# Designing a minibinder against a universal stress protein

The target was a universal stress protein from a Gammaproteobacteria bacterium.

Target sequence: MAETHATFNKILVPVDCTEPRQEVIDYAVELAQQHNGELVLLYVVESPIFPVEMMDIDLRMEEVAEHAGQRLATLVEQAIGNAANARHLVAQGSISDQIVATADRESVDVIVMATDEHSEIRKFLVGSITERVVRHAHQPVLALHVKTS

Starting binder sequence: QLDAKELLRELKALAKAASKDIKLRYAEAEENLDGSPYSVFVLEYKDKDGKPKLEIYLFFNPKKNGPKALELIKDILKMAAKRN

Backbone model:
């Protein structure tokens, strides 16, 4: 029974469909290739704040989530194609909460995400989405800061 | 315990052998805000001019994810070696 030691079978990649970080996606693809693993791309639709009492808000959010799903599916095809086994998920709510909840629900092995904060490690975490994910996730978090000259 | 220190030494040696453009740093945070310990591996990949091009931060809880984080660092170093 020769199992290849696929320690990282499932990789969660939170993305922003309006500003996808191709370098982060490319890195996640390469990591998945090392382990014949699966990429799970996640887009979180933040819930708007409306002064409303009607079910129309829920219908509009379903339409927004459906359009986000279509955009994310296109992103998976264009950015990844056949380079790795990939699928997409759309969630609604707080970005950091949904990243953590999805990582647990999907039993991912690692979260790979972009970050714009890079300097002093002890101060990097104040208020950022990355800080909240790192504080609450049970999985390792791989945060990438890409610099271009 | 001794295995962890020896492995870190091996990872640093592997990083230097794999590419002159890679530095591996290790930092152990005392506590996060909820009292849980964090550890951070920082890999810095430099361009041909010696300027930082990519910084990779691996955050993990040593008690929960120590072995997995170390294997992930090995994978990251393999990936960096292939780029050279």
């Amino acid at each position: 029974m020769a199992e290849t030691h696929a320690t990282f079978n499932k990789i969660l990649v939170p993305v922003d469909c309006t500003e996808p970080r191709q370098e982060v996606i490319d890195y996640a693809v390469e990591l998945a290739q090392q382990h014949n693993g699966e990429l799970v791309l996640l887009y979180v639709v933040e819930s708007p704040i409306f002064p409303v009492e009607m079910m129309d808000i829920d219908l509009r959010m379903e339409e927004v989530a459906e359009h986000a799903g279509q955009r994310l599916a296109t992103l998976v095809e264009q950015a990844i194609g056949n380079a790795a086994n990939a699928r997409h998920l759309v969630a609604q709510g707080s970005i950091s909460d949904q990243i953590v909840a999805t990582a647990d629900r999907e039993s991912v092995d690692v979260i790979v995400m972009a970050t714009d904060e890079h300097s002093e490690i002890r101060k990097f975490l104040v208020g950022s989405i990355t800080e909240r994910v790192v504080r609450h996730a049970h999985q390792p978090v791989l945060a990438l800061h890409v610099k271009t000259s | 315990q001794l295995d962890a220190k020896e492995l870190l030494r091996e990872l640093k040696a592997l990083a230097k052998a794999a590419s002159k453009d890679i530095k591996l740093r290790y930092a152990e945070a005392e506590e996060n805000l909820d009292g849980s310990p964090y550890s951070v591996f920082v890999l810095e990949y430099k361009d041909k001019d010696g300027k930082p091009k990519l910084e990779i931060y691996l955050f993990f809880n040593p008690k929960k994810n120590g072995p997995k984080a170390l294997e992930l660092i090995k994978d990251i170093l393999k990936m960096a070696a292939k780029r050279n």

All structures and effects described here were predicted by computation, and none was measured in the laboratory.

## The pairing strand and neighboring helix

The first variant, Y57->L, N65->L, K68->L and I76->V, was predicted to impair binding severely. L57 kept the backbone hydrogen bond to target A143, but the helix leucines could not replace the hydrogen bond to target H138 or the salt bridge to D109. V76 no longer reached target Y27. These losses probably contributed, and the starting design remained the parent.

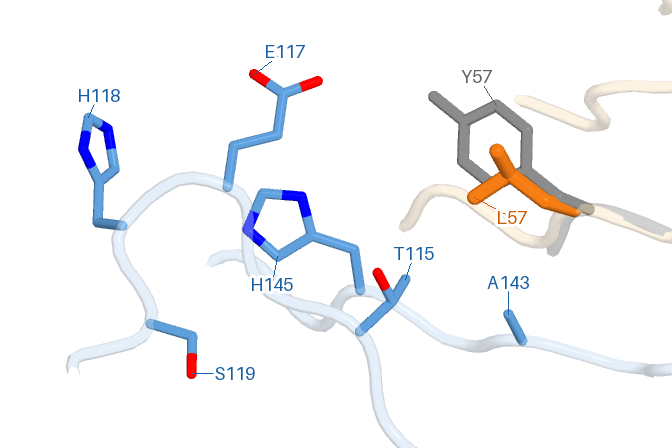
Y57->L near target T115, A143 and H145, with the old side chain gray, the new one orange and target residues blue. Only one of the repeated predictions is pictured each time, with dashes for its possible hydrogen bonds; the text counts only contacts that most of the models share.

P52->V, E55->R and M79->Y were favored by the calculation, and this variant became the parent. R55 kept only the backbone pairing with target H145, while Y79 lay against target Y27 and E30 without methionine's reach to L31 and Q34. V52 made no lasting contact. Removing a negative charge near target E117 may have helped, but the contacts did not explain the gain.

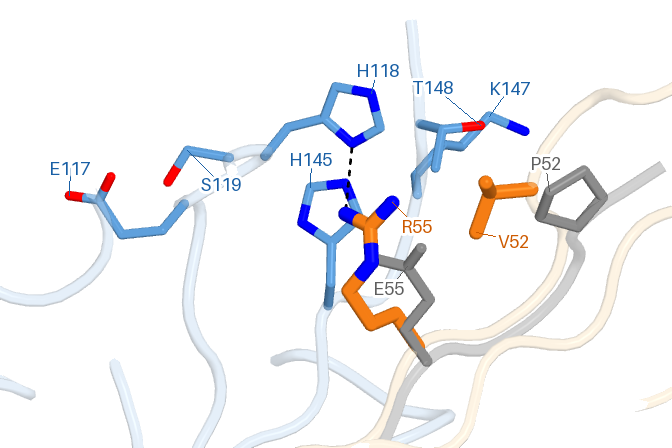
E55->R and P52->V near target E117, H145 and K147.

Binding was predicted to weaken with K20->P, L33->I and L58->I. Position 20 stayed outside the interface, and position 33 traded target R122 for R135 and H136. I58 only grazed target L142, suggesting that leucine's shape fitted better.

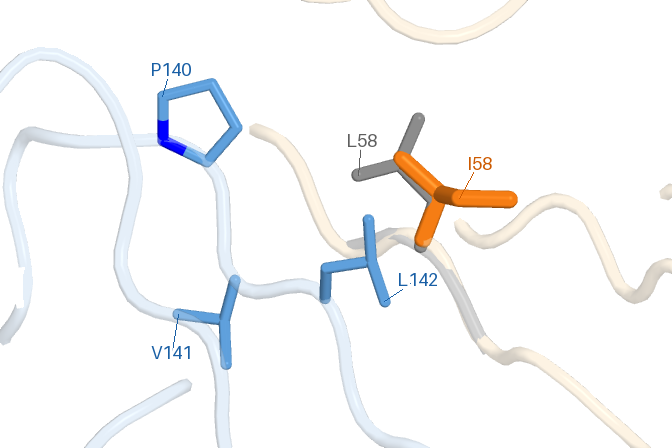
L58->I beside target P140, V141 and L142.

The calculation strongly disfavored D34->K, F59->A and L72->F. Reversing the charge at position 34 removed a salt bridge to target R135, and A59 was too short to reach target F124 and L125. F72 exchanged target P140 for L142. The lost ion pair and hydrophobic cover were both plausible costs.

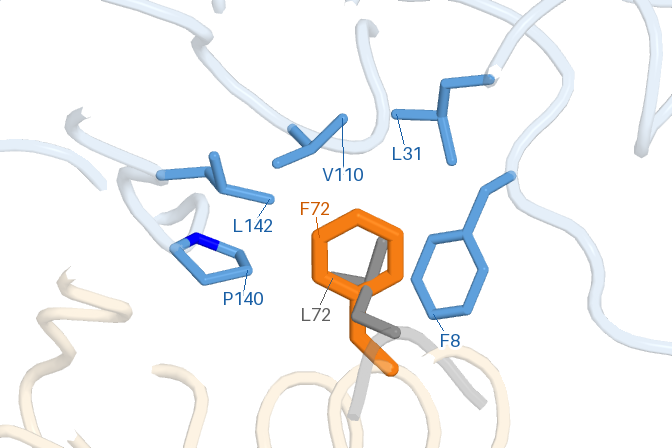
L72->F among target F8, L31, V110, P140 and L142.

A large predicted loss of binding followed R55->K, F60->L, Y79->W and R83->Y. K55 preserved the pairing with target H145, L60 settled against P140, and W79 extended to E23 and L144. Y83 met target V146 in place of the salt bridge to E30. The contacts offered no clear cause for so large a loss.

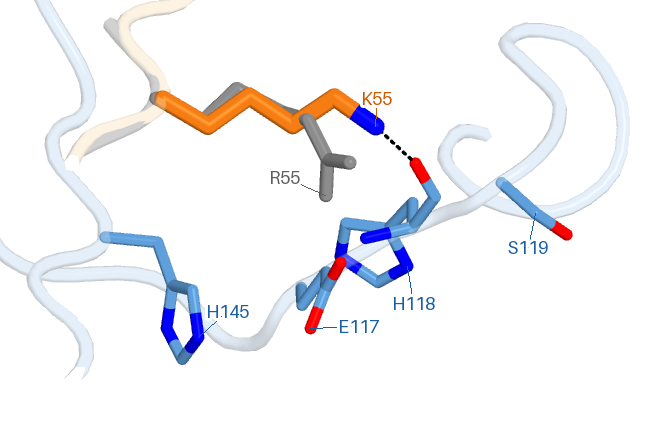
R55->K near target E117 and H145.

Y57->F, F59->V, K82->L and R83->S were also heavily disfavored. F57 added target I121 to its contacts, but V59, like alanine before it, lost F124 and L125. Both helix salt bridges to target E30 disappeared, so the effect could not be assigned to position 59 alone.

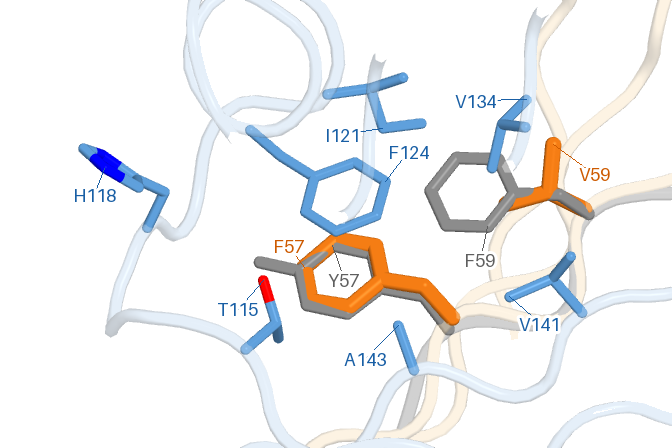
Y57->F and F59->V near target T115, I121, F124 and V134.

## The flanking loops and helix face

A27->F, V52->L, E71->W and I76->W were predicted to impair binding greatly. Binder F27 met target I121, L52 brushed K147, and W71 spread across T4, H5, F8 and H35. W76 hydrogen-bonded to target Y27 but left L142. Binder L72 and D75 also lost contacts, suggesting that the bulky rings disturbed the helix's fit.

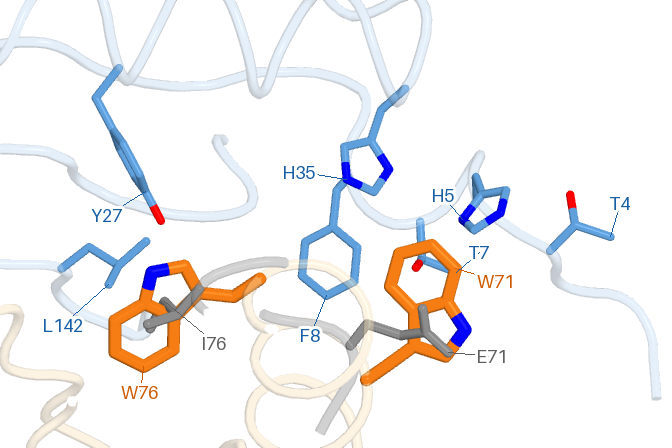
E71->W and I76->W near target H5, F8, Y27 and H35.

The variant with L33->I, Y38->L, L54->M and L58->I was disfavored. I33 lost touch with the target, and L38 retained target V134 but not L125, while M54 reached V146. Isoleucine at position 58 again made only marginal contact with target L142, although it was never tried without L33->I.

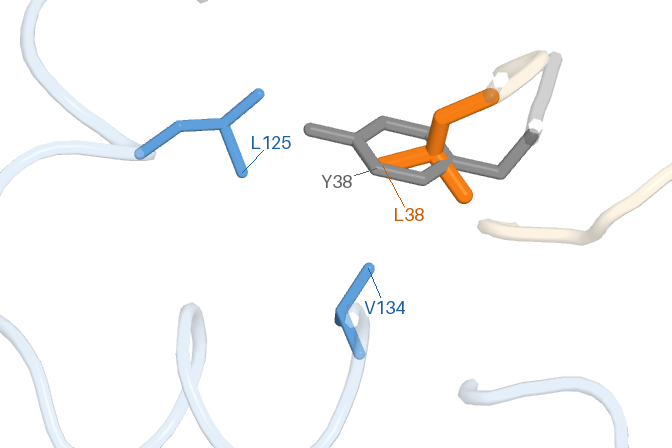
Y38->L beside target L125 and V134.

Predicted binding fell sharply with L54->N, F60->M and D75->E. N54 touched target V146, M60 lay against P140, and E75 preserved aspartate's hydrogen bond to H35. Nothing in these contacts accounted for the decline.

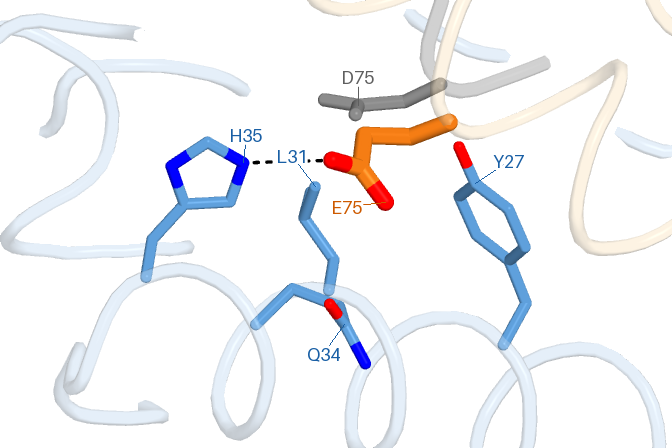
D75->E near target L31, Q34 and H35.

R55->Q, N65->Q and E71->Q were predicted to impair binding. Q65 kept the hydrogen bond to the backbone of target H138 and added Q139, while Q71 gained H35. Q55 remained paired with target H145 but carried no charge to complement nearby E117, a possible cost.

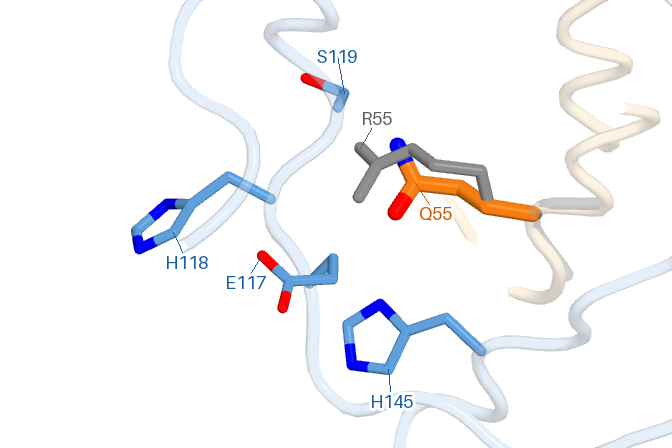
R55->Q near target E117 and H145.

## The strand's side chains and the interface rim

K53->N, L58->Q, F59->L and Y79->W were strongly disfavored. N53 stayed peripheral, and W79 added a hydrogen bond to target E30. Q58 gave up target L142 for a hydrogen bond to the V141 backbone. L59 retained phenylalanine's nonpolar partners but lost its own backbone bond to target V141, so disrupted strand pairing may have contributed.

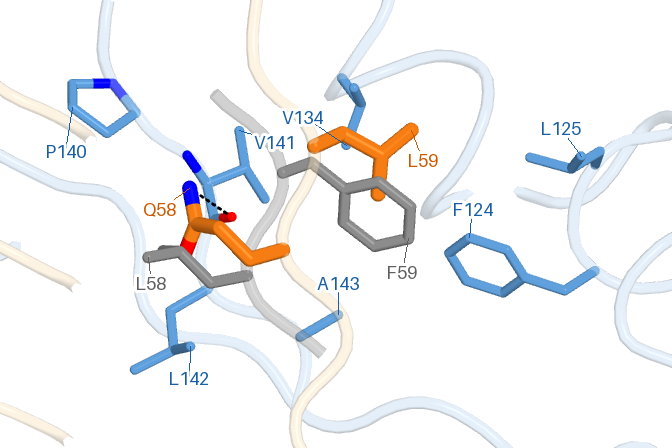
F59->L and L58->Q near target F124, V134, V141 and L142.

L54->M, Y57->T and K82->R left predicted binding essentially unchanged and were not carried forward. M54 made no persistent contact, and R82 maintained the salt bridge to target E30. T57 lost the ring's contacts with target T115, F124 and A143 but kept the backbone pairing, suggesting that this position did not need an aromatic side chain.

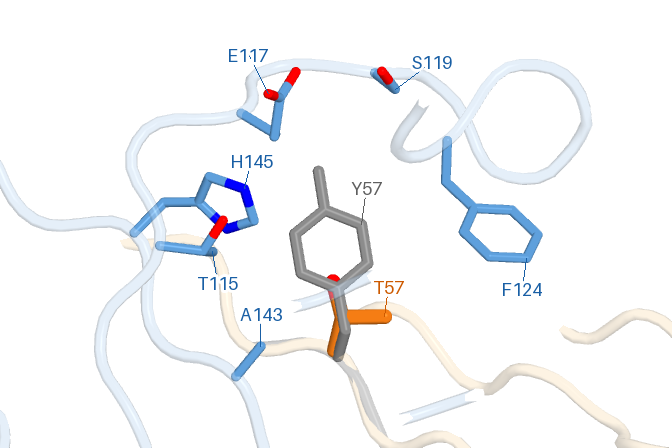
Y57->T near target T115, F124 and A143.

R55->K, N65->Q, E71->Q and R83->Y were predicted to improve binding, and this variant became the parent. K55 formed a salt bridge with target E117 and lay along H145. Q65 and Q71 again reached target Q139 and H35, Y83 left the interface, and binder S36 gained a hydrogen bond to target R135.

All four edits had appeared in disfavored variants. The two glutamines had accompanied Q55 and R83, which placed the difference at position 55, position 83 or both. The new salt bridge was a plausible cause, but it depended on context, since the earlier K55 had not formed it.

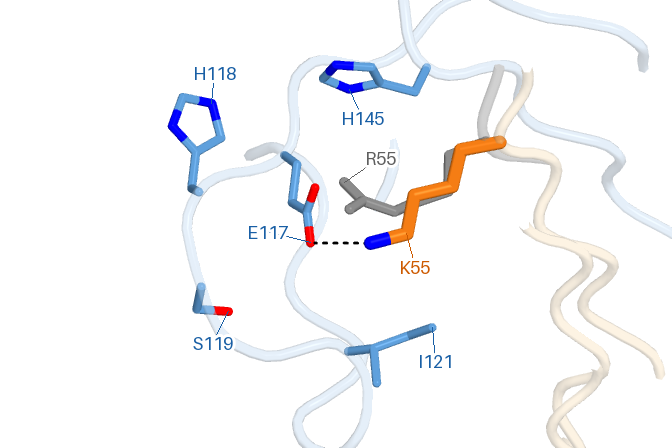
R55->K among target E117, H118 and H145.

## The loop beside target R135 and the helix center

The calculation disfavored S36->R, Y38->L and A80->V. R36 hydrogen-bonded to the backbone of target R135, H136 and A137, L38 stayed on V134, and V80 remained away from the target. However, binder D34 lost its salt bridge to target R135, perhaps because the new arginine competed for the same space.

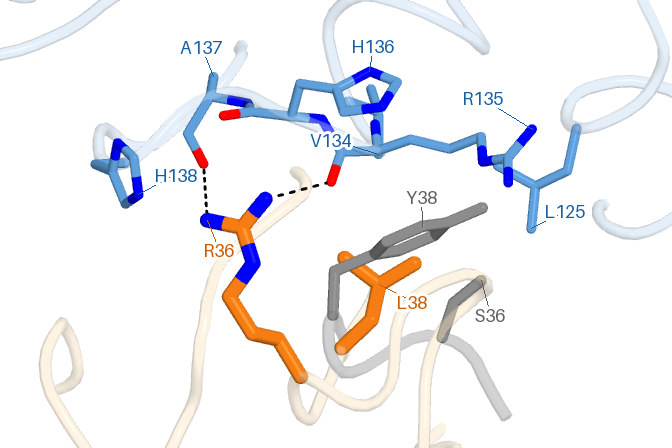
S36->R and Y38->L near target V134, R135 and H138, with the old binder overlaid on the new pose.

N32->H, Q65->N, L72->M and I76->M were predicted to weaken binding. H32 skimmed the target around R135, while binder D34 and S36 lost their bonds to that arginine. N65 lacked the hydrogen bond to target H138, although asparagine had made it in earlier parents. M72 traded target L31 and P140 for L142, which M76 still touched. The lost polar contacts offered one explanation.

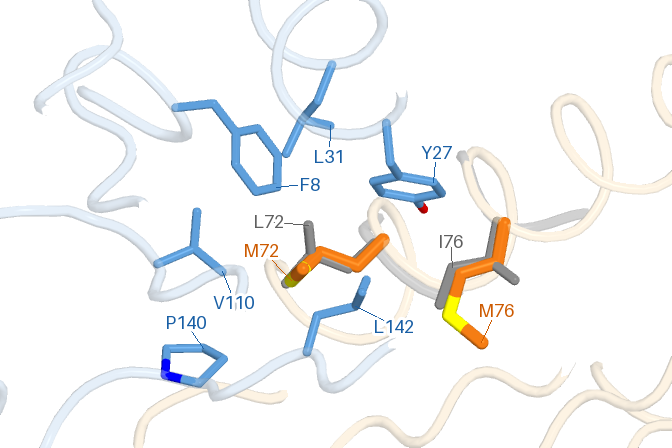
L72->M and I76->M near target F8, L31, V110 and L142.

Q65->R, L72->G and Y79->F were predicted to impair binding severely, and the binder shifted on the target. F79 added target L31 and Q34, but R65 disengaged and binder K68 lost its salt bridge to target D109. Glycine, which tends to destabilize helices, left no side chain between target F8, L31, V110 and P140, probably removing an anchor.

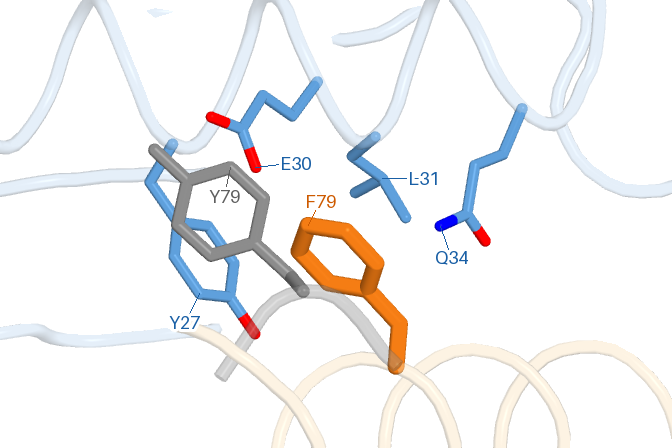
Y79->F near target Y27, E30, L31 and Q34, with the old binder overlaid on the new pose.

## The interface as a whole

The best design overall carried P52->V, E55->K, N65->Q, E71->Q, M79->Y and R83->Y relative to the start. It was predicted to improve binding, with a confidently modelled interface.

Final binder sequence: QLDAKELLRELKALAKAASKDIKLRYAEAEENLDGSPYSVFVLEYKDKDGKVKLKIYLFFNPKKQGPKALQLIKDILKYAAKYN

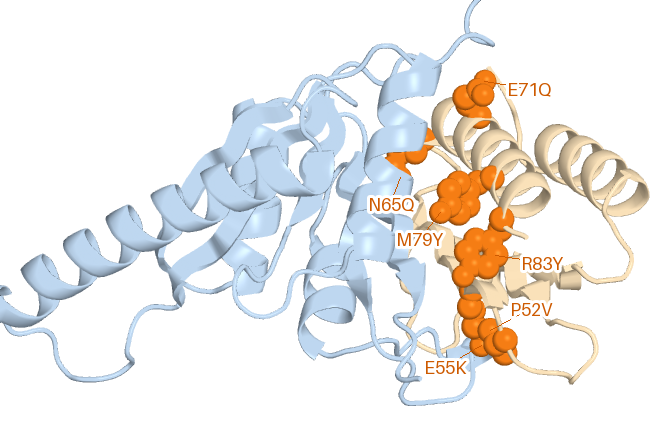
The final complex, with the target pale blue, the binder pale orange and side chains differing from the start as orange spheres.

The predictions favored a binder strand whose positions 55, 57 and 59 paired with the backbone of target H145, A143 and V141. The preferred design placed lysine at 55 near target E117, isoleucine at 56 and leucine at 58 against L142, and phenylalanine at 59 over F124 and V134. Position 57 appeared to tolerate a smaller side chain.

On the helix, the predictions favored leucine at 72 between target F8, L31, V110 and P140, isoleucine at 76 against L142, and tyrosine at 79 beside Y27. Polar residues lined the rim: an amide at 65 for target H138, lysine at 68 for D109, aspartate at 75 for H35 and a basic residue at 82 for E30. In the loop, binder D34 and S36 held target R135.

Because edits were always combined, individual preferences remained inferences. The calculation disfavored variants that shrank F59, replaced L58 or L72, introduced tryptophan on the helix or broke the salt bridge to target R135, even when they added contacts elsewhere.